# Fitting a nanobody to thiamine phosphate synthase

How can one binder satisfy a surface that mixes exposed backbone, charged side chains and small nonpolar patches? This site on thiamine phosphate synthase from Echinicola poses that problem to a nanobody of 118 residues. Every structure here, and every gain, loss or lack of change, is a computed estimate rather than a measurement.

Target sequence: MKLILISSPNKEKEEIQTMVRLLDHGLYRLHIRKPSWSKAQMEELIEQVPTVYYSKISFHEHHELVHQYGVGGTHFKSDQLICPGSVVTSKSFHKLEDLQESPNAALDYSFISPVFDSISKPGYRQAFTTHKLSEWTAAYKGDLPFQLFALGGITPEHLPYLDSIGFDGAAIMGGIWNGENTEIRLKRFLNYKNTALK

Starting nanobody: EVQLVESGGGLVQAGGSLRLSCAASGSISSRKRYRWYRQAPGKQRELVASIYGSRNVYYVDSVKGRFTISRDNAENTLYLQMNSLKPEDTAVYYCWDRLHNPEDPQYWGQGTQVTVSS

The predicted pose of the binder on its target:
């Protein structure tokens, strides 16, 4: 199971330190998602990251900076058309049937969400039952032109199940960033990683 | 290791057609992911078309309806049929291959020149 970290939409305490530490400890890729940030704020962020990690980074916004800084990839939202270049290209999906569309041959990997979205919220809606996911992956996963990552409410205990039904990895956000500092976030990440190894 | 060799480039007048070929050799069994890229003078290399297996295809908007990517698995050859060519299609065309994972080695051909005169 490969692990992707998605940044918090807000600036976080020790954010760069956390990103670098997780990359040093086997994080597969880092996704920078900052919907309200300007180009200048994104430039300030990426300039603080050692360039050795750039190949493992994807931007959700300000895709022009990917080429300007030599960042590894671009990520597209579910309502965006894919505009791939020579970089790693990924996209978010909310419906299983959309994963099978021909234009997706340009993708390297995708997020499908929400898989285990917020159980604690009133009116909780799980987008996919575990039975539906299992049946769908058994039938169609082998024909996908890209790797498949689960997103939405992912905890360490979900990882063995996701692996057993053919997911290539998981994308994590709140389970890491809810930690108060880098050391707590690293400990949480190592728990995901150790459970992913089983 | 994979080796990719492009052929079929040349000079053609606008409105004309060319068929590019890419012969794949080496450790190519079970490989399913192939692409065509192009690079015009002074521009960045851009994706033109992708194919996964035999049926999953992607085209950039500027070539949709004019270009067709295909594979001949028996000949281990990737094709790009280019119709209704325009001067802006002038570029060096490269074929590309990679295994499943983004971190897997990428293999590039040497490129073939396509020049479209008005």
């Amino acid at each position: 199971m490969k692990l992707i970290l998605i940044s918090s939409p807000n600036k976080e305490k020790e954010e760069i330190q956390t990103m670098v530490r997780l990359l040093d400890h086997g994080l597969y890729r880092l996704h920078i998602r900052k919907p309200s940030w300007s180009k200048a704020q994104m430039e300030e962020l990426i300039e603080q990251v050692p360039t050795v990690y750039y190949s493992k980074i994807s931007f959700h916004e300000h895709h022009e900076l990917v080429h300007q800084y030599g960042v590894g990839g671009t990520h597209f939202k579910s309502d965006q058309l894919i505009c791939p270049g020579s970089v790693v290209t990924s996209k978010s999906f909310h419906k299983l049937e959309d994963l099978q569309e021909s234009p997706n041959a340009a993708l390297d990997y995708s997020f499908i969400s929400p898989v285990f979205d917020s159980i604690s919220k009133p009116g909780y809606r799980q987008a996919f039952t575990t039975h539906k996911l299992s049946e769908w992956t058994a039938a169609y996963k082998g024909d996908l032109p890209f790797q498949l990552f689960a997103l939405g409410g992912i905890t360490p205990e979900h990882l063995p199940y996701l692996d057993s039904i053919g997911f290539d990895g998981a994308a994590i956000m709140g389970g890491i960033w809810n930690g108060e500092n880098t050391e707590i976030r690293l400990k949480r990440f190592l728990n995901y990683k150790n459970t992913a190894l089983k | 290791e994979v080796q990719l060799v492009e052929s079929g480039g040349g000079l053609v007048q606008a409105g004309g057609s060319l068929r590019l070929s890419c012969a794949a050799s080496g450790s190519i069994s079970s490989r399913k992911r192939y692409r065509w890229y192009r690079q015009a003078p002074g521009k960045q290399r851009e994706l033109v078309a992708s194919i996964y297996g035999s049926r999953n295809v992607y085209y950039v908007d500027s070539v949709k309806g004019r270009f067709t990517i295909s594979r001949d698995n028996a000949e281990n050859t990737l094709y790009l049929q280019m119709n209704s060519l325009k001067p802006e299609d002038t570029a060096v065309y490269y074929c590309w291959d990679r295994l499943h994972n983004p971190e897997d080695p990428q293999y590039w051909g040497q490129g073939t020149q396509v020049t479209v005169s008005s």

Numbering is sequential along each chain and follows no antibody scheme. Substitutions are always in the nanobody, whose binding loops are CDR1, CDR2 and CDR3. Each candidate is made from, and compared with, the parent sequence, meaning the best design so far.

## 1. What does R35D + P102V + E103V do?

Predicted binding is much weaker, and no reliable complex emerges. In the parent, CDR1 residue R35 forms a salt bridge with target D108, so aspartate would replace attraction with repulsion. In CDR3, P102 rests against target V88, D108 and Y109, while E103 pairs with target K2, which valine cannot do. Any of these changes could be responsible.

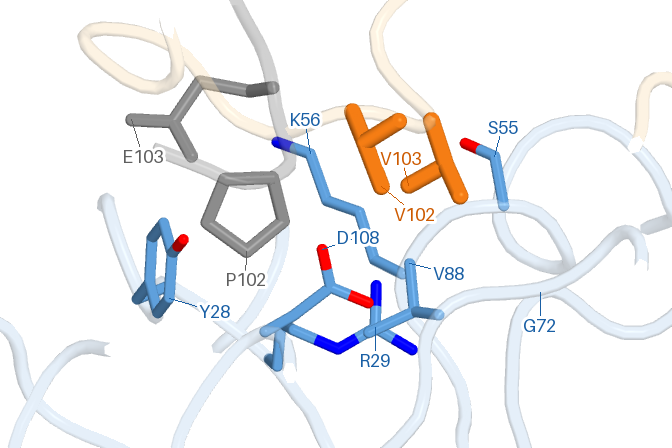
P102V and E103V near target Y28, V88 and D108, with old side chains gray, new ones orange and target residues blue. In every panel, a dashed line is a polar contact in that particular model; the description keeps to bonds found in a majority of the models.

## 2. How does R55L + E103Q fare?

This candidate is a poorer predicted binder, with an uncertain placement. R55 in CDR2 only grazes target S102, whereas E103 forms a salt bridge with target K2 and a hydrogen bond with target Y28. Glutamine keeps the shape but drops the charge, which may matter, although R55L could also contribute.

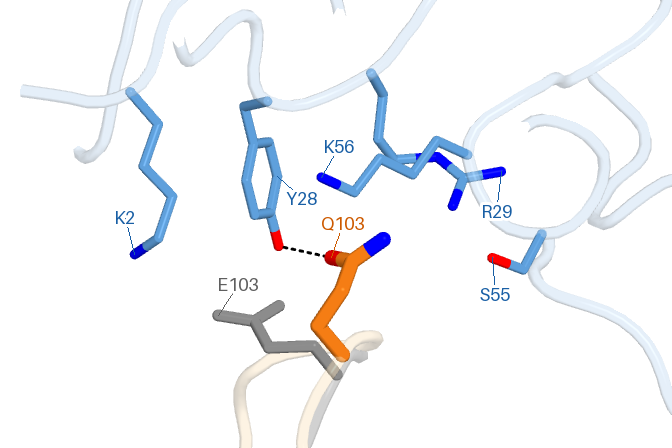
E103Q beside target K2, Y28 and R29.

## 3. What follows from Y52W + N101L + E103G?

Predicted affinity falls sharply, and the model cannot settle on a complex. Y52 in CDR2 lies against target L144 and P145, where tryptophan would need more room. Leucine cannot reproduce the hydrogen bonds from CDR3 residue N101 to target K2 and Q147, and glycine removes the E103 side chain altogether.

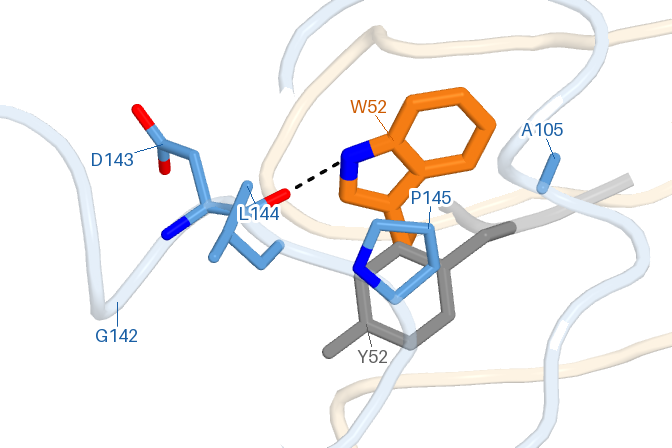
Y52W beside target D143, L144 and P145.

## 4. What is the effect of Y52K?

The nanobody is expected to be a much weaker binder, and its position becomes uncertain. This single substitution isolates position 52. A flexible, charged lysine is probably a poor replacement for a flat ring against the nonpolar target residues L144 and P145, even with acidic target D143 nearby.

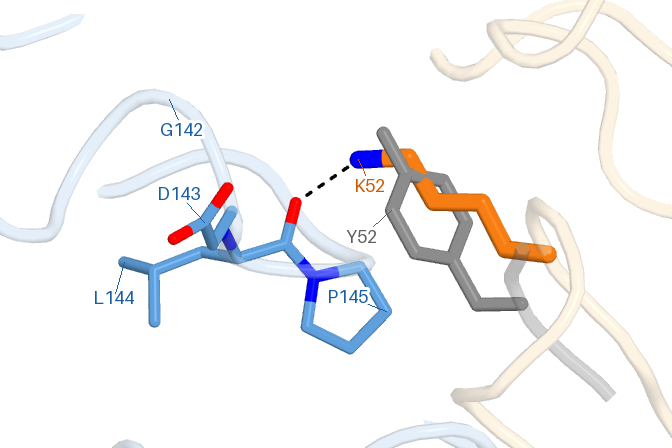
Y52K beside target D143, L144 and P145.

## 5. What comes of R33G + S50A + Y52R?

Predicted binding is far weaker, with no dependable structure to inspect. Glycine removes the hydrogen bond from CDR1 residue R33 to the backbone of target P145, and alanine trims CDR2 residue S50, which touches target A105. Arginine at 52 may share lysine's difficulty, but the effects cannot be separated.

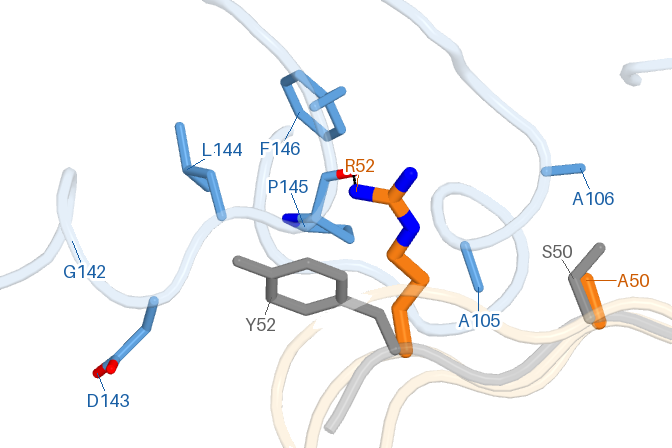
Y52R and S50A near target A105, L144 and P145.

## 6. How does R35S + V57E + Y58M compare?

It is a much poorer predicted binder and docks unconvincingly. Serine lacks the charge with which R35 engages target D108, and glutamate adds a charge at a CDR2 position that only brushes the target. Methionine removes the Y58 ring, which covers target P84, P103 and A106, and the hydrogen bond to the backbone of target I82.

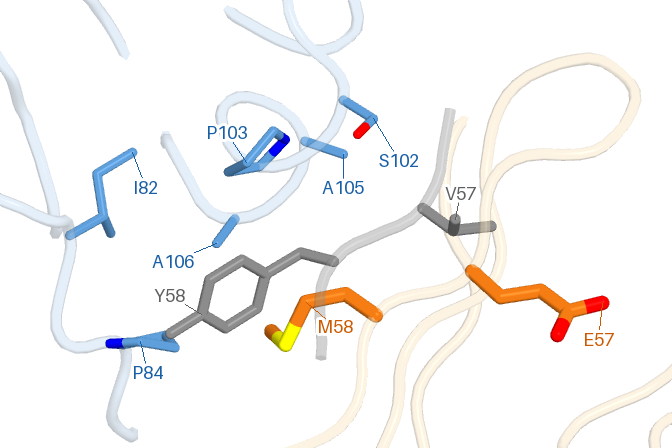
Y58M and V57E near target I82, P84, P103 and A106.

## 7. What does H100K + N101S + P102N do?

Predicted affinity falls steeply, leaving the binding mode unresolved. In the parent, this stretch of CDR3 sets H100 against target F146 and Q147, N101 against target K2 and Q147, and P102 against target V88, D108 and Y109. Proline also restrains the backbone, so the loop may lose its shape along with its contacts.

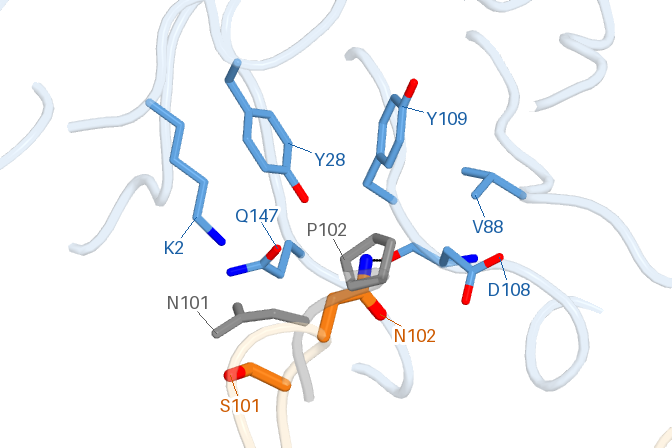
P102N and N101S near target K2, V88, D108 and Q147.

## 8. What happens with Y52M + Y58M?

The result is expected to be a far weaker binder, with no trustworthy arrangement. Both CDR2 tyrosines lie against target prolines, Y52 on P145 and Y58 on P84 and P103. Methionine is nonpolar but lacks a broad, rigid face, which suggests that hydrophobicity is insufficient at one or both positions.

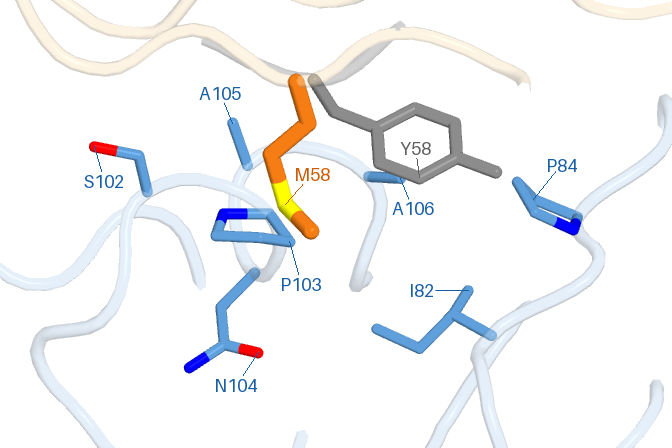
Y58M laid onto the parent's pose, near target I82, P84 and P103.

## 9. What is the effect of S50N?

Predicted binding is stronger, and this candidate becomes the parent sequence. Serine only touches target A105, while the longer asparagine donates a hydrogen bond to that residue's backbone. Nanobody R33 and framework Y37 also gain backbone hydrogen bonds, to target A105 and G85 respectively. These gains apparently outweigh the losses, which include the salt bridge from R35 to target D108.

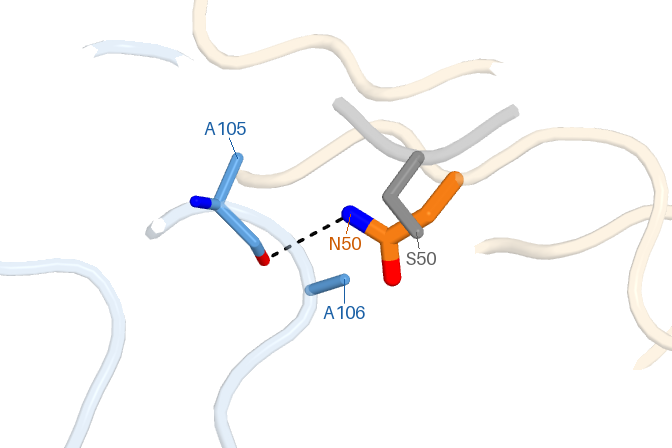
S50N beside target A105 and A106.

## 10. How does N56F + H100K fare?

Predicted affinity rises sharply, and both substitutions are carried forward. N56 in CDR2 makes little contact in the parent, whereas phenylalanine spreads across target Q100, E101, S102, A105 and P145. K100 keeps the contact with target F146 but sits near the like charge of target K141. The added ring is the likelier source of the gain, though neither substitution is tested alone.

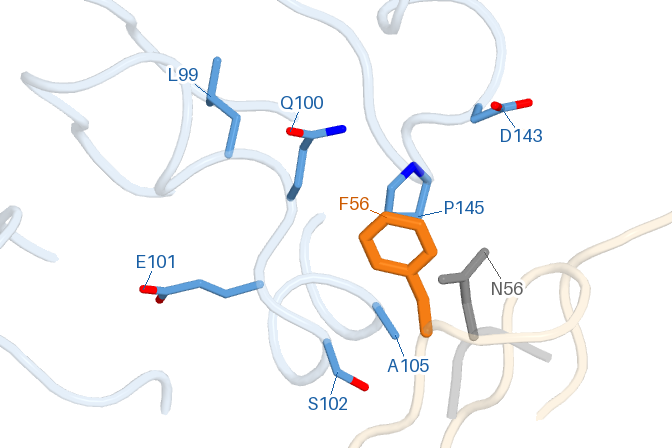
N56F among target Q100, E101, S102, A105 and P145.

## 11. What comes of R33V + F56G + P102N?

This is a far poorer predicted binder, and no credible complex forms. Valine cannot replace the hydrogen bonds from R33 to the backbone of target A105, L107 and P145. Glycine strips away the ring at 56, and asparagine puts a polar group where P102 meets target V88 and D108.

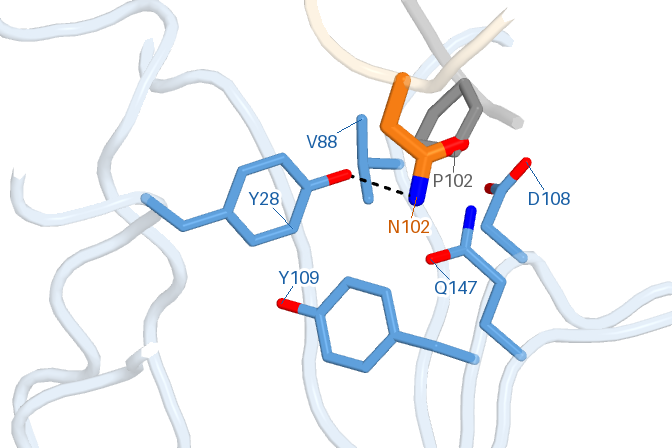
P102N near target V88, D108 and Y109.

## 12. What follows from Y52I + V57T + P102R?

Predicted binding is much weaker, and the docking is unreliable. Isoleucine removes the ring lying on target L144 and P145, and arginine is much bulkier than the proline beside target V88. V57 bonds to target S102 through its backbone, which threonine retains, so that substitution seems the mildest.

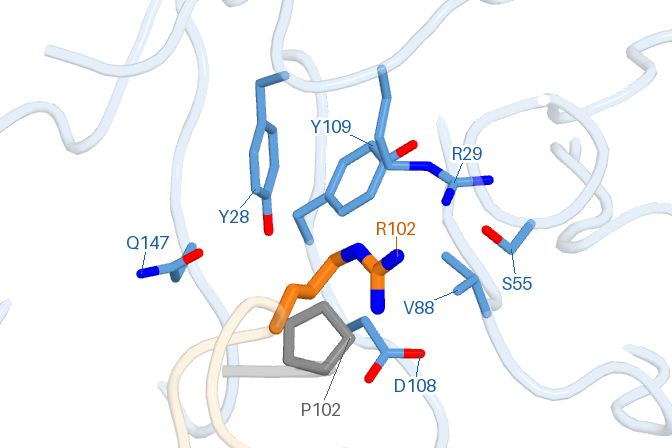
P102R near target Y28, V88 and D108.

## 13. What does Y52L + P102D do?

Predicted affinity falls a long way. L52 still touches target P145 but loses target L144. D102 gains hydrogen bonds to target Y28 and Q147, yet it leaves target V88 and lies against acidic target D108. Lost packing and charge repulsion may together outweigh the new bonds.

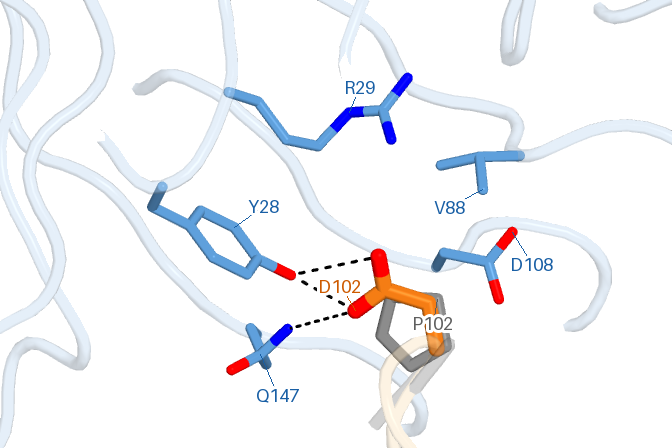
P102D near target Y28, V88, D108 and Q147.

## 14. What is the effect of E103L?

The candidate is expected to be a weaker binder. Leucine still rests on target Y28 but gives up both the hydrogen bond to it and the salt bridge with target K2. Nanobody R33 and R35 gain salt bridges to target D108 without making up the difference, so the polar end of glutamate appears to matter.

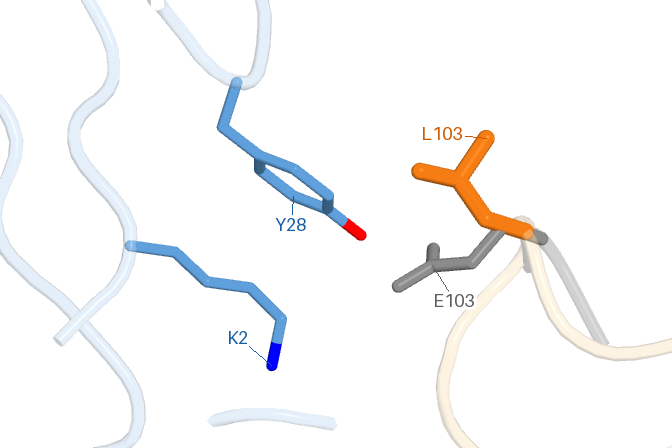
E103L beside target K2 and Y28.

## 15. How does Y52F + F56W + V57I compare?

It is a better predicted binder and takes over as the parent sequence. W56 lies across target Q100, A105, L144 and P145 and hydrogen-bonds to target D143, which phenylalanine's side chain cannot do. F52 keeps a ring on target P145 but leaves target L144, and I57 loses the backbone bonding to target S102. Tryptophan plausibly drives the gain, but this comparison cannot assign the credit.

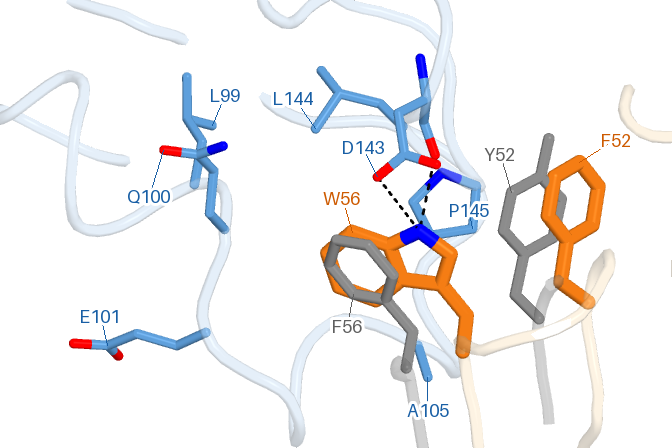
F56W and Y52F near target Q100, A105, D143, L144 and P145.

## 16. What happens with W56F?

Predicted binding is far weaker. Phenylalanine returns to target E101 and S102, losing the hydrogen bonding to target D143 and the contact with target L144. The salt bridge from nanobody R55 to target D143 also disappears. This reversal isolates position 56 and supports tryptophan in this setting, probably because it combines a larger surface with a donor NH.

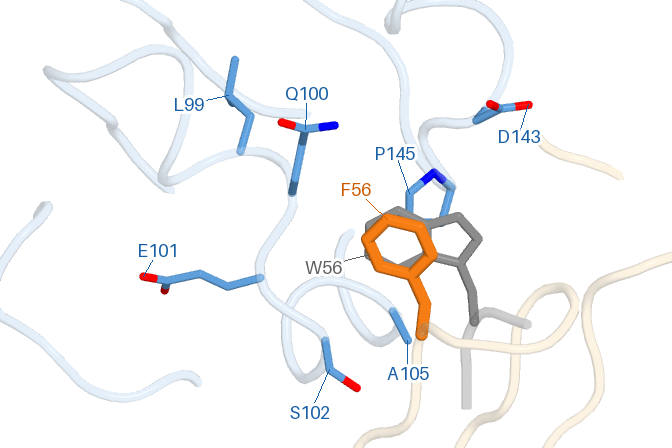
W56F near target Q100, S102, A105, D143 and P145.

## 17. What comes of Y58P + E103H?

Predicted affinity falls markedly. Proline touches target S102 and A105 instead of covering target P84 and A106, and it may distort CDR2. H103 touches target Y28, R29 and K56 and hydrogen-bonds to R29, but loses the salt bridge with target K2. Either substitution could account for the decline.

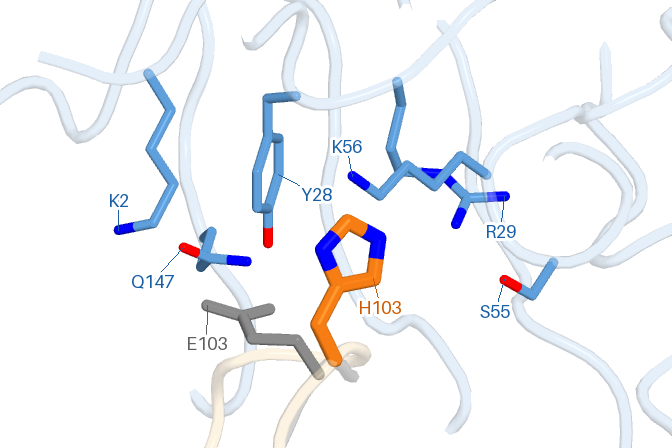
E103H near target K2, Y28, R29 and K56.

## What does this target want from a binder?

The best design is candidate 15, which differs from the start by S50N + Y52F + N56W + V57I + H100K. It is expected to be a much stronger binder than the starting nanobody, and its interface is modelled with confidence.

Final nanobody: EVQLVESGGGLVQAGGSLRLSCAASGSISSRKRYRWYRQAPGKQRELVANIFGSRWIYYVDSVKGRFTISRDNAENTLYLQMNSLKPEDTAVYYCWDRLKNPEDPQYWGQGTQVTVSS

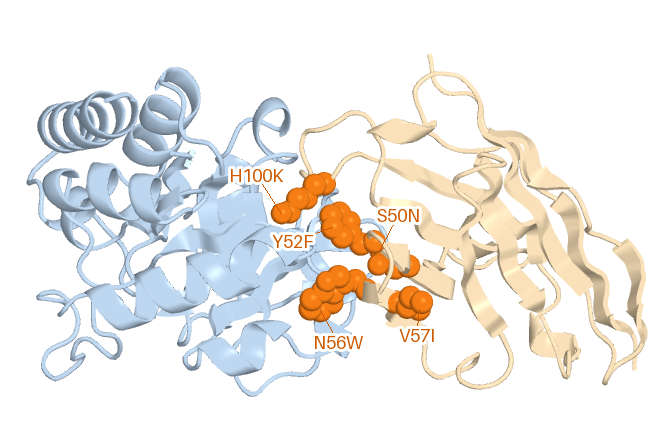
The final complex, with the target pale blue, the nanobody pale orange and side chains that differ from the start as orange spheres.

The predictions favor aromatic faces in CDR2: tryptophan at 56 between target A105, D143 and P145, phenylalanine or tyrosine at 52 on target P145, and tyrosine at 58 on target P84 and A106. They also favor donors that reach the target's exposed backbone, notably asparagine at 50, alongside the retained arginines at 33 and 35.

In CDR3, the favored design pairs E103 with target K2 and Y28, pairs R98 with target D108, and sets a compact P102 against target V88. Single substitutions support N50, W56 and E103 most directly, while the individual value of F52, I57 and K100 remains unresolved.

The predictions argue against lysine at 52, a smaller ring at 56 and a nonpolar side chain at 103. Candidates that remove the ring at 52 or 58, or replace R33, R35 or P102, are all poorer predicted binders, though nearly all carry other substitutions that may share the blame.